# Reading a nanobody interface on a DUF4222 protein

A loop proline, set directly after a cysteine, a phenylalanine and an isoleucine, is the landmark of this site. Beside that hydrophobic loop runs a strand offering backbone hydrogen bonds and several charged side chains. The target is a DUF4222 domain-containing protein from Enterobacteriaceae, possibly just one domain of it, and the binder is a nanobody.

Target sequence: MKKHSEDILDGYVIETQFRGEKSHPVCIHRVKFTNGKFALIRSVANGCFIPGTVLRREKPGWLMNNANINLLPFEYISEIESERRFQED

Starting nanobody: QLQLVESGGGLVQAGGSMRLSCAASGSISRYAMGWHRQAPGKQRELVAAIIGESTNYDDSVKGRFTISRDNTKNTVYLQMNSLKVEDTAVYYCARQGGGRSYPRYWGQGTQVTVSS

Backbone model:
Amino acid sequence: MKKHSEDILDGYVIETQFRGEKSHPVCIHRVKFTNGKFALIRSVANGCFIPGTVLRREKPGWLMNNANINLLPFEYISEIESERRFQED
Amino acid sequence: QLQLVESGGGLVQAGGSMRLSCAASGSISRYAMGWHRQAPGKQRELVAAIIGESTNYDDSVKGRFTISRDNTKNTVYLQMNSLKVEDTAVYYCARQGGGRSYPRYWGQGTQVTVSS
């Protein structure tokens, strides 16, 4: 039985907010995927992604600037939900 | 409502240096901030962006321009070294993002003119 959903190949960072204390920086990114879904992706150890950054799906992982990058777990959500959650707190 | 005011532009000879400042009316520490420029007859383009300690630069200015910020003064800076005639443009400060993909908060712009 074939899957009807398709995995997102590229995610575009639309918005970023810096949160957390200077010694424990956390960024929240609203990301739009080429399949029309969105996500809020957090980063801690790898720094913040500037709006316009492309995250490319490559099998079990992701690429940024053609280099492997580890993303914290995230869920795919709708555009409206991503906007709502990004504006919270 | 966030207001952004640029300063520091002017006339400079090629090879020279210039520092632009962008003063914000409120806290900007949580947001990505950027400098854009618009040369005559061209579209406005992103030159540099900063969020937290992360920075990004257009390839045409890498190694010559440095974006920085002072959160205690709600100010963003653009240090421009080794200026070229093609850097001539109106430079705008903006808060990056904010819903759609285009910034909603812009300064009025400051002219930078590089003469040969």

Nothing here was tested at the bench: every structure and every effect on binding is a model's prediction. Residues are numbered sequentially along each chain, not by an antibody scheme. Each step mutates the best design so far, called the parent, and is compared with it.

## CDR2 and the hydrophobic loop

What does N56Y do in CDR2? It scores above the starting design and becomes the parent. The binder's Asn56 rests against the target's Ile50, and Tyr56 keeps that partner. An aromatic ring probably covers the branched hydrocarbon of isoleucine better than a small, polar amide can.

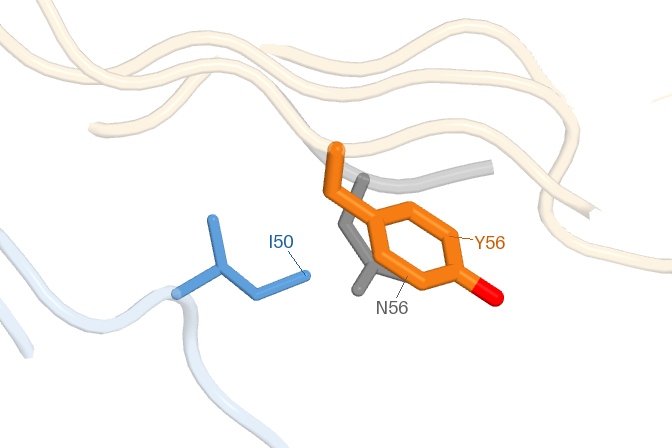
N56Y beside the target's Ile50, with the old side chain in gray, the new one in orange and the target in blue. Dashes in these pictures mark polar contacts in a single prediction; the description keeps to bonds found in a majority of the models.

Does S54T, which adds one methyl group, make a difference? It scores about level with the parent and is not kept. Serine and threonine at binder position 54 both lie against the target's Cys48 and hydrogen-bond to its backbone. The hydroxyl they share seems to do the work.

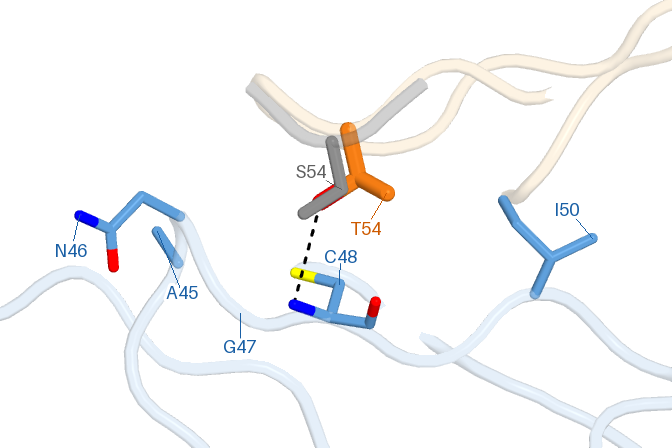
S54T near the target's Asn46, Gly47, Cys48 and Ile50.

How does the binder take M33V in CDR1 together with E53G in CDR2? The pair scores far below the parent, and no reliable bound arrangement emerges. The binder's Glu53 had leaned on the target's Asn46, while Met33 had no lasting target contact. Glycine may loosen CDR2, or valine may disturb the nanobody's own packing; this step cannot separate the two.

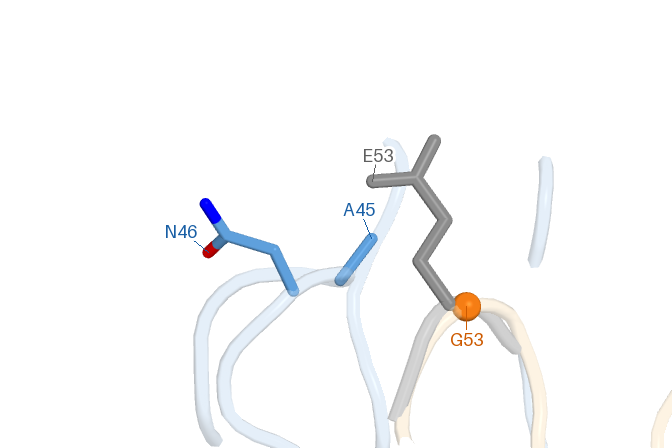
E53G laid onto the parent's pose, near the target's Ala45 and Asn46.

## CDR1 between the strand and the proline

What follows from R30H with Y31L? This variant scores far below the parent and cannot be placed on the target with confidence. In the parent, the binder's Arg30 makes a backbone-to-backbone hydrogen bond with the target's Phe18 and a salt bridge with Asp89, despite the nearby positive charge of Arg19. The binder's Tyr31 lies against the target's Gln17. Histidine is shorter than arginine and mostly neutral, and leucine lacks tyrosine's flat face, so either could be responsible.

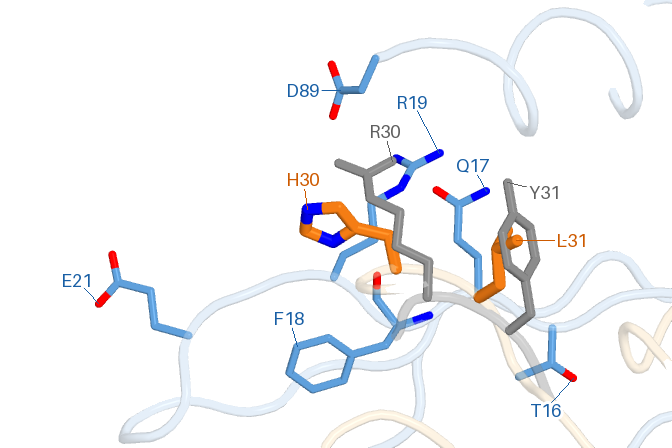
R30H and Y31L with the target's Gln17, Phe18, Arg19, Glu21 and Asp89.

And A32N, one position along? It scores far below the parent, with no dependable model of the complex. The methyl group of the binder's Ala32 had sat against the ring of the target's Pro51. Asparagine is larger and polar, so it probably crowds a close, nonpolar fit.

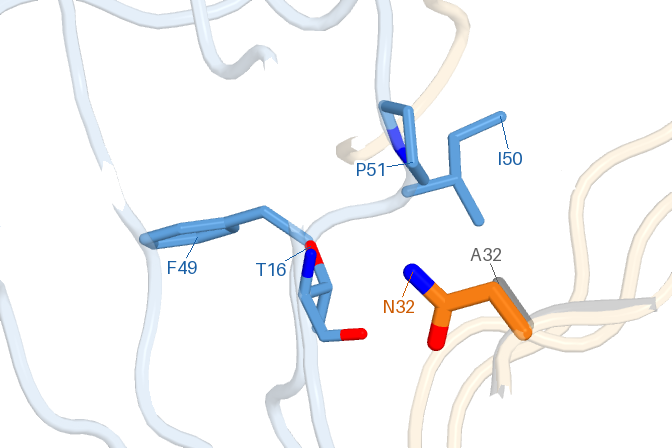
A32N laid onto the parent's pose, beside the target's Thr16, Phe49, Ile50 and Pro51.

What happens with Y31A alone? It scores far below the parent, and the binder's placement becomes uncertain. Alanine removes the ring that lay against the target's Gln17. This single mutation shows that the predictions depend on the binder's Tyr31, and suggests that losing it could also account for the R30H and Y31L result, without clearing R30H.

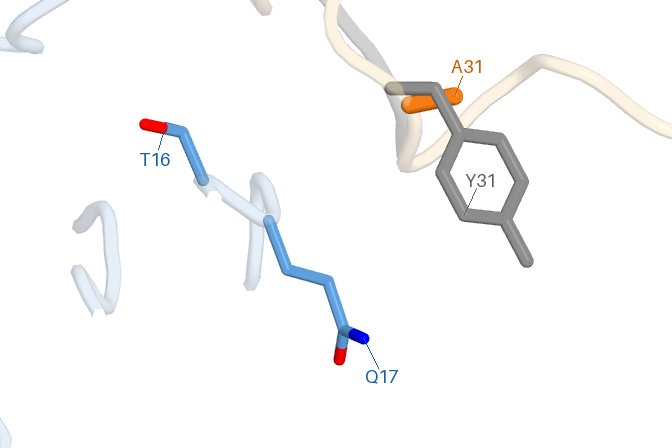
Y31A next to the target's Thr16 and Gln17.

## CDR3 and the neighboring loops

How do two acidic residues, G99E and S101D, fare in CDR3? They score about the same as the parent, which stays in place. The binder's Glu99 only grazes the target's Ile14, as the glycine did, and position 101 has no steady partner before or after. Both charges presumably remain in water.

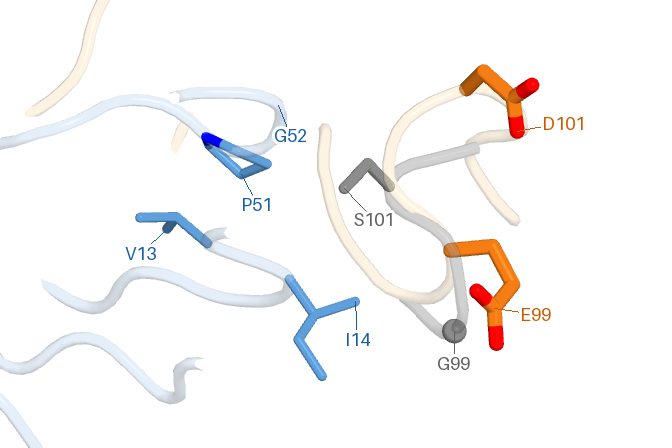
G99E and S101D with the target's Val13, Ile14, Pro51 and Gly52.

What about I51P in CDR2 with G97Y in CDR3? The combination scores below the parent and yields no trustworthy pose. The binder's Ile51 had nestled among the target's Thr16, Gln17, Phe18, Cys27 and Cys48, while Gly97 had just brushed the target's Ile14 and Pro51. Proline could distort the backbone and give up that packing, and tyrosine may lack room at 97. Neither is tested alone.

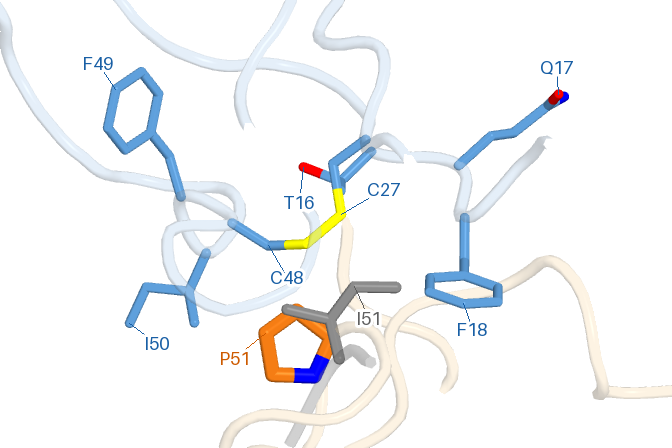
I51P among the target's Thr16, Gln17, Phe18, Cys27 and Cys48.

Does pairing S29N in CDR1 with G99Y change the picture? The variant scores roughly even with the parent and is set aside. Binder position 29 skims the target's Phe18 with either side chain, and position 99 trades a glancing contact with the target's Ile14 for one with Lys32. Both appear to sit on the rim of the interface.

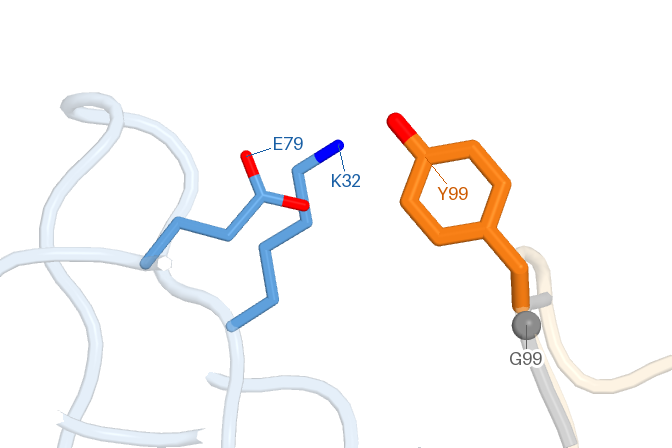
G99Y near the target's Lys32 and Glu79.

Where do A32F and G99M leave the design? It scores far below the parent, without a convincing bound structure. Binder position 99, which only brushed the target's Ile14, has already accepted glutamate and tyrosine, so suspicion falls on Phe32. Taken with A32N, this suggests that the space against the target's Pro51 is too tight for a larger side chain, polar or hydrophobic.

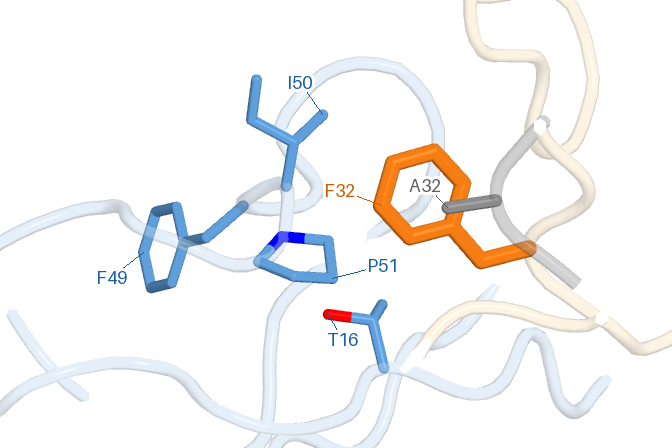
A32F beside the target's Thr16, Phe49, Ile50 and Pro51.

What is the effect of G52F in CDR2 plus P103Y in CDR3? The pair scores far below the parent, and the model finds no settled way to dock it. The binder's Gly52 had made only faint contact with the target's Phe18, and Pro103 had no steady partner, so lost contacts explain little. Glycine and proline both shape loops, and replacing either with a bulky ring could alter the binding surface.

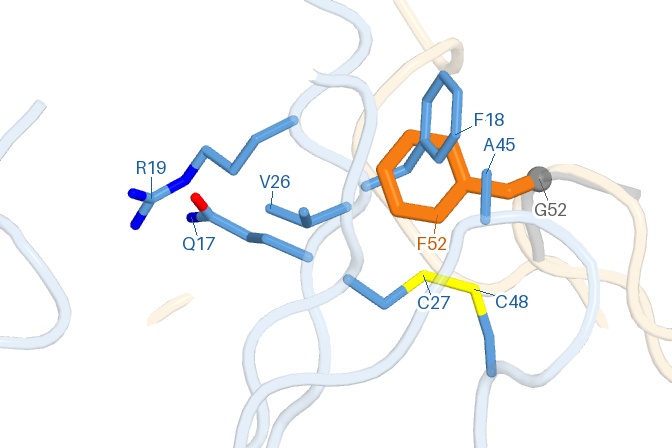
G52F laid onto the parent's pose, near the target's Phe18, Val26, Cys27 and Cys48.

How do two aromatic residues in CDR3, G98Y and S101F, compare? They score about level with the parent and are not carried forward. The binder's Gly98 had skimmed the target's Ile14 and Glu15; Tyr98 lies against Tyr12, Ile14, Pro51 and Gly52 of the target and bonds backbone to backbone with Ile14. Phe101, unlike the serine, reaches the target's Ile14, Glu15 and Arg30. However, the binder's Tyr31 loses its contact with the target's Gln17, so gains in one loop may be offset in another.

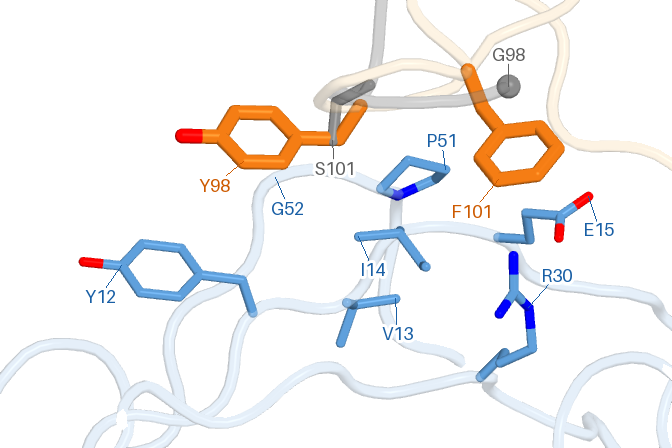
G98Y and S101F, with the parent laid onto the new pose, by the target's Tyr12, Ile14, Glu15, Arg30 and Pro51.

## CDR2 around the target's Cys48

What if S54T returns, this time with I51V? The variant scores above the parent and replaces it, with Tyr56 retained. The binder's Thr54 keeps the serine's packing and hydrogen bond at the target's Cys48. Val51 touches only the target's Thr16, where isoleucine also reached Gln17, Phe18, Cys27 and Cys48. Since S54T alone made no difference on the same parent, the gain likely comes from I51V or the combination. The shorter reach does not itself explain it, though a smaller side chain may let CDR2 sit more comfortably.

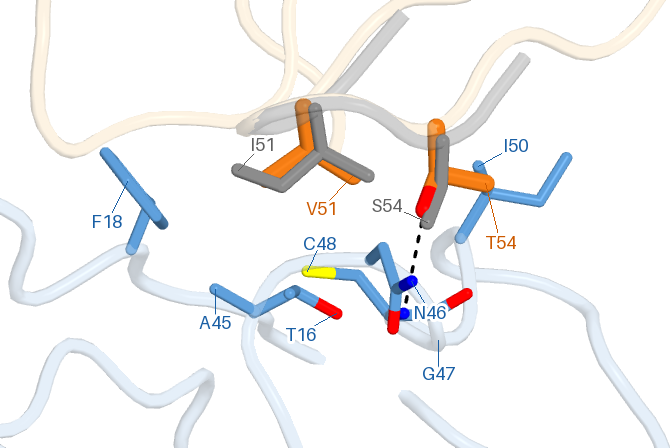
I51V and S54T with the target's Thr16, Phe18, Cys48 and Ile50.

How does this parent respond to E53D and T54N? The result scores below it. The binder's Asp53 meets the target's Lys22, where glutamate met Asn46. Asn54 still hydrogen-bonds to the backbone of the target's Cys48 and lies against both Gly47 and Cys48. Preserving that bond is evidently not enough, and the cost could lie in the shorter acid, the more polar residue at 54, or both.

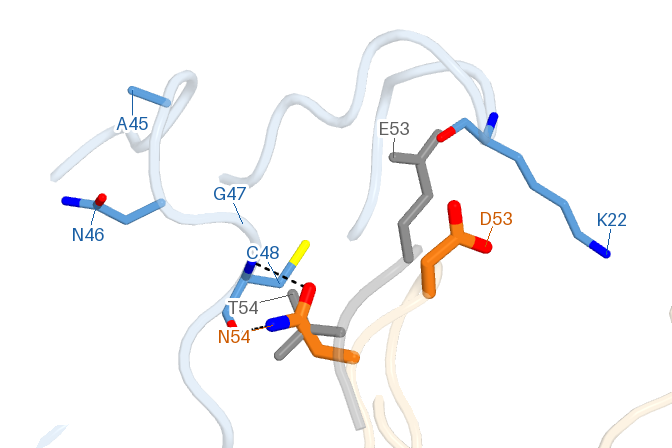
E53D and T54N near the target's Lys22, Asn46, Gly47 and Cys48.

What do M33V and E53G do now that Val51 and Thr54 are present? They score below the parent, though this time a complex can be modelled. Gly53 gives up the contact with the target's Asn46, and position 33 still has no steady partner. Elsewhere, the binder's Arg30 loses a salt bridge to the target's Glu21, and Gly98 loses a backbone bond to Ile14. In exchange, the binder's Gln96 meets the target's Glu15, and the Gly99 backbone bonds to the target's Arg30. Such scattered changes suggest that the whole nanobody shifts.

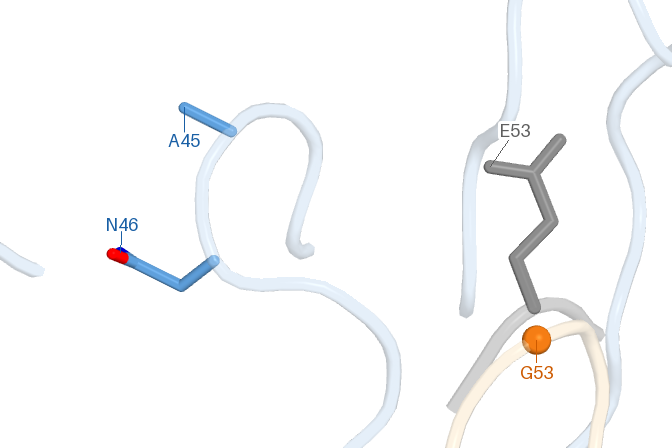
E53G beside the target's Ala45 and Asn46.

## Charged patches and loop contacts

What comes of R30I with G99W? The pair scores far below the parent and leaves the bound pose unresolved. The binder's Arg30 had formed salt bridges with the target's Glu21 and Asp89, besides its backbone bond to Phe18, and isoleucine can form no salt bridge. Gly99 had only grazed the target's Ile14 and Arg30. Given the earlier tolerance at 99, R30I is the likelier cause, although tryptophan is not tested there alone.

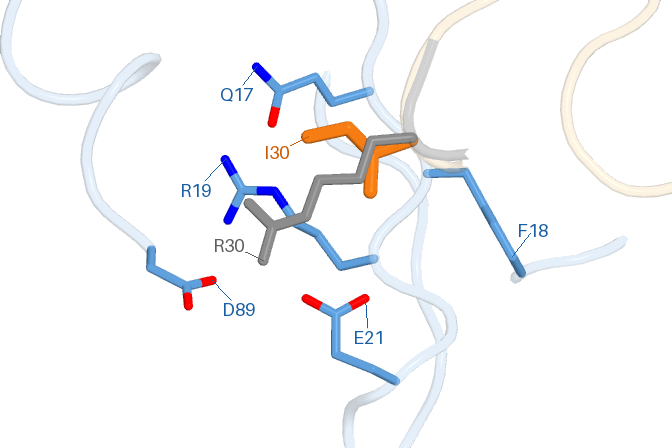
R30I laid onto the parent's pose, with the target's Phe18, Arg19, Glu21 and Asp89.

How does CDR3 fare with R100A and S101D? The variant scores above the parent and takes its place. Neither position holds a steady target contact before or after, so the effect looks indirect. The binder's Arg95 gains a salt bridge with the target's Glu15, Tyr102 settles on the target's Ile14, and Thr54 reaches the target's Ile50, while Glu53 lets go of Asn46. The altered charge may reshape CDR3. S101D appeared earlier without benefit, but with another partner and parent, so neither mutation can take sole credit.

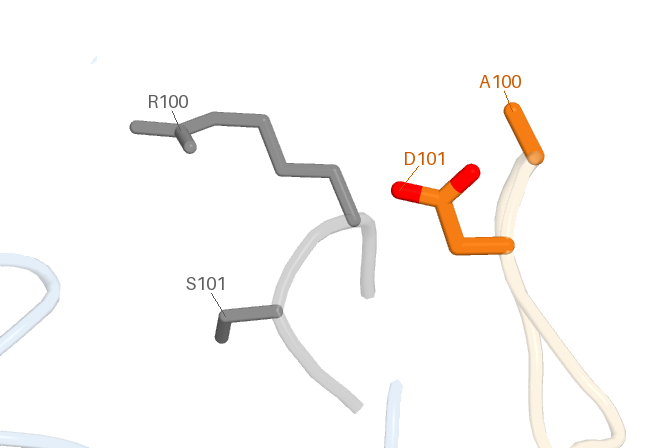
R100A and S101D, with the parent laid onto the new pose and no target residue close enough to draw.

What does Q96I do next to the target's proline? It scores below the parent. The binder's Ile96 rests on the target's Pro51 just as glutamine did, but other contacts disappear: the binder's Arg30 loses its salt bridge to the target's Asp89, and Arg95 and Tyr102 both part from the target's Glu15. A side chain that branches close to the backbone may nudge CDR3 out of position.

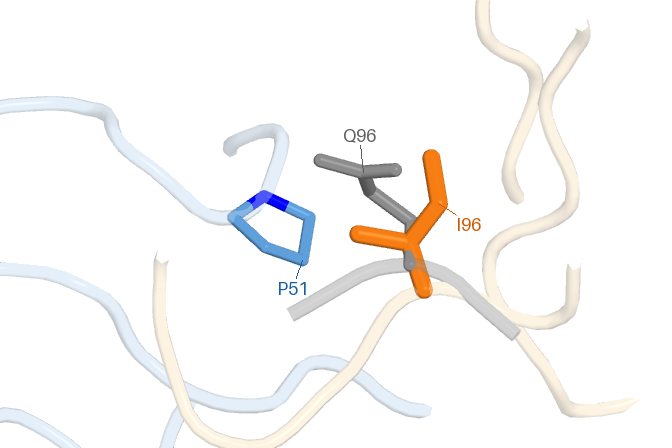
Q96I against the target's Pro51.

What happens when G52D is combined with Y56N? The design scores far below the parent, with no credible docked structure. Y56N removes the ring from the target's Ile50, undoing an earlier gain. G52D puts a charge where the binder's glycine had lightly touched the target's Phe18. Both variants that replace Gly52 fare badly, which hints at limited room, but each carries a second mutation.

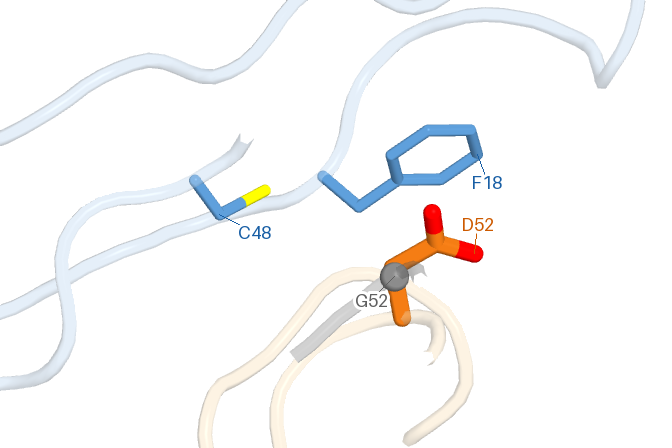
G52D near the target's Phe18 and Cys48.

## The whole interface

The best design carries I51V, S54T, N56Y, R100A and S101D. It scores far above the start, and its predicted interface is moderately confident.

Final nanobody: QLQLVESGGGLVQAGGSMRLSCAASGSISRYAMGWHRQAPGKQRELVAAIVGETTYYDDSVKGRFTISRDNTKNTVYLQMNSLKVEDTAVYYCARQGGGADYPRYWGQGTQVTVSS

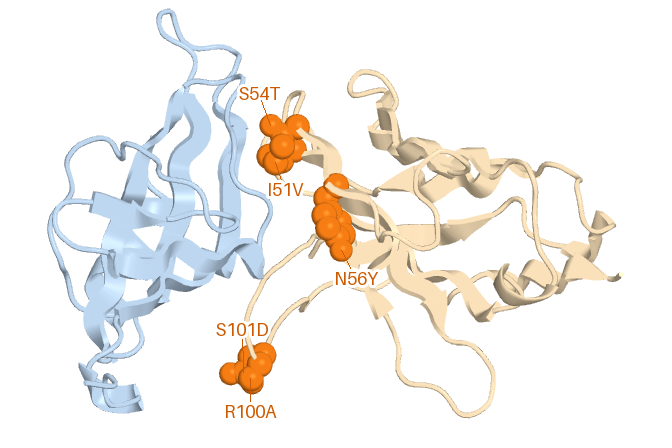
The final complex, with the target in pale blue, the binder in pale orange and the side chains that differ from the start as orange spheres.

In CDR1, the predictions favor arginine at 30 to pair with the target's Glu21 and Asp89 while its backbone bonds to Phe18, tyrosine at 31 against Gln17, and a small alanine at 32 against Pro51.

In CDR2, they favor a compact valine at 51 against the target's Thr16 and Cys48, a small hydroxyl side chain at 54 for the Cys48 backbone, and tyrosine at 56, which joins the binder's Ala49 over the target's Ile50. The binder's Met33, Gly52 and Glu53 are best left alone, though that evidence comes only from paired mutations.

In CDR3, they favor Arg95 facing the target's Glu15, Gln96 on Pro51, a backbone bond from 98 to Ile14, and Tyr102 against the target's Ile14, Glu15 and Arg30. Alanine at 100 with aspartate at 101 appears to support this arrangement indirectly.

The predictions argue against enlarging binder position 32, removing the ring at 31 or placing isoleucine at 96, and probably against losing the charge at 30 or putting proline at 51. Extra aromatic bulk at 98, 99 or 101 brings no predicted gain, even where it touches more of the target.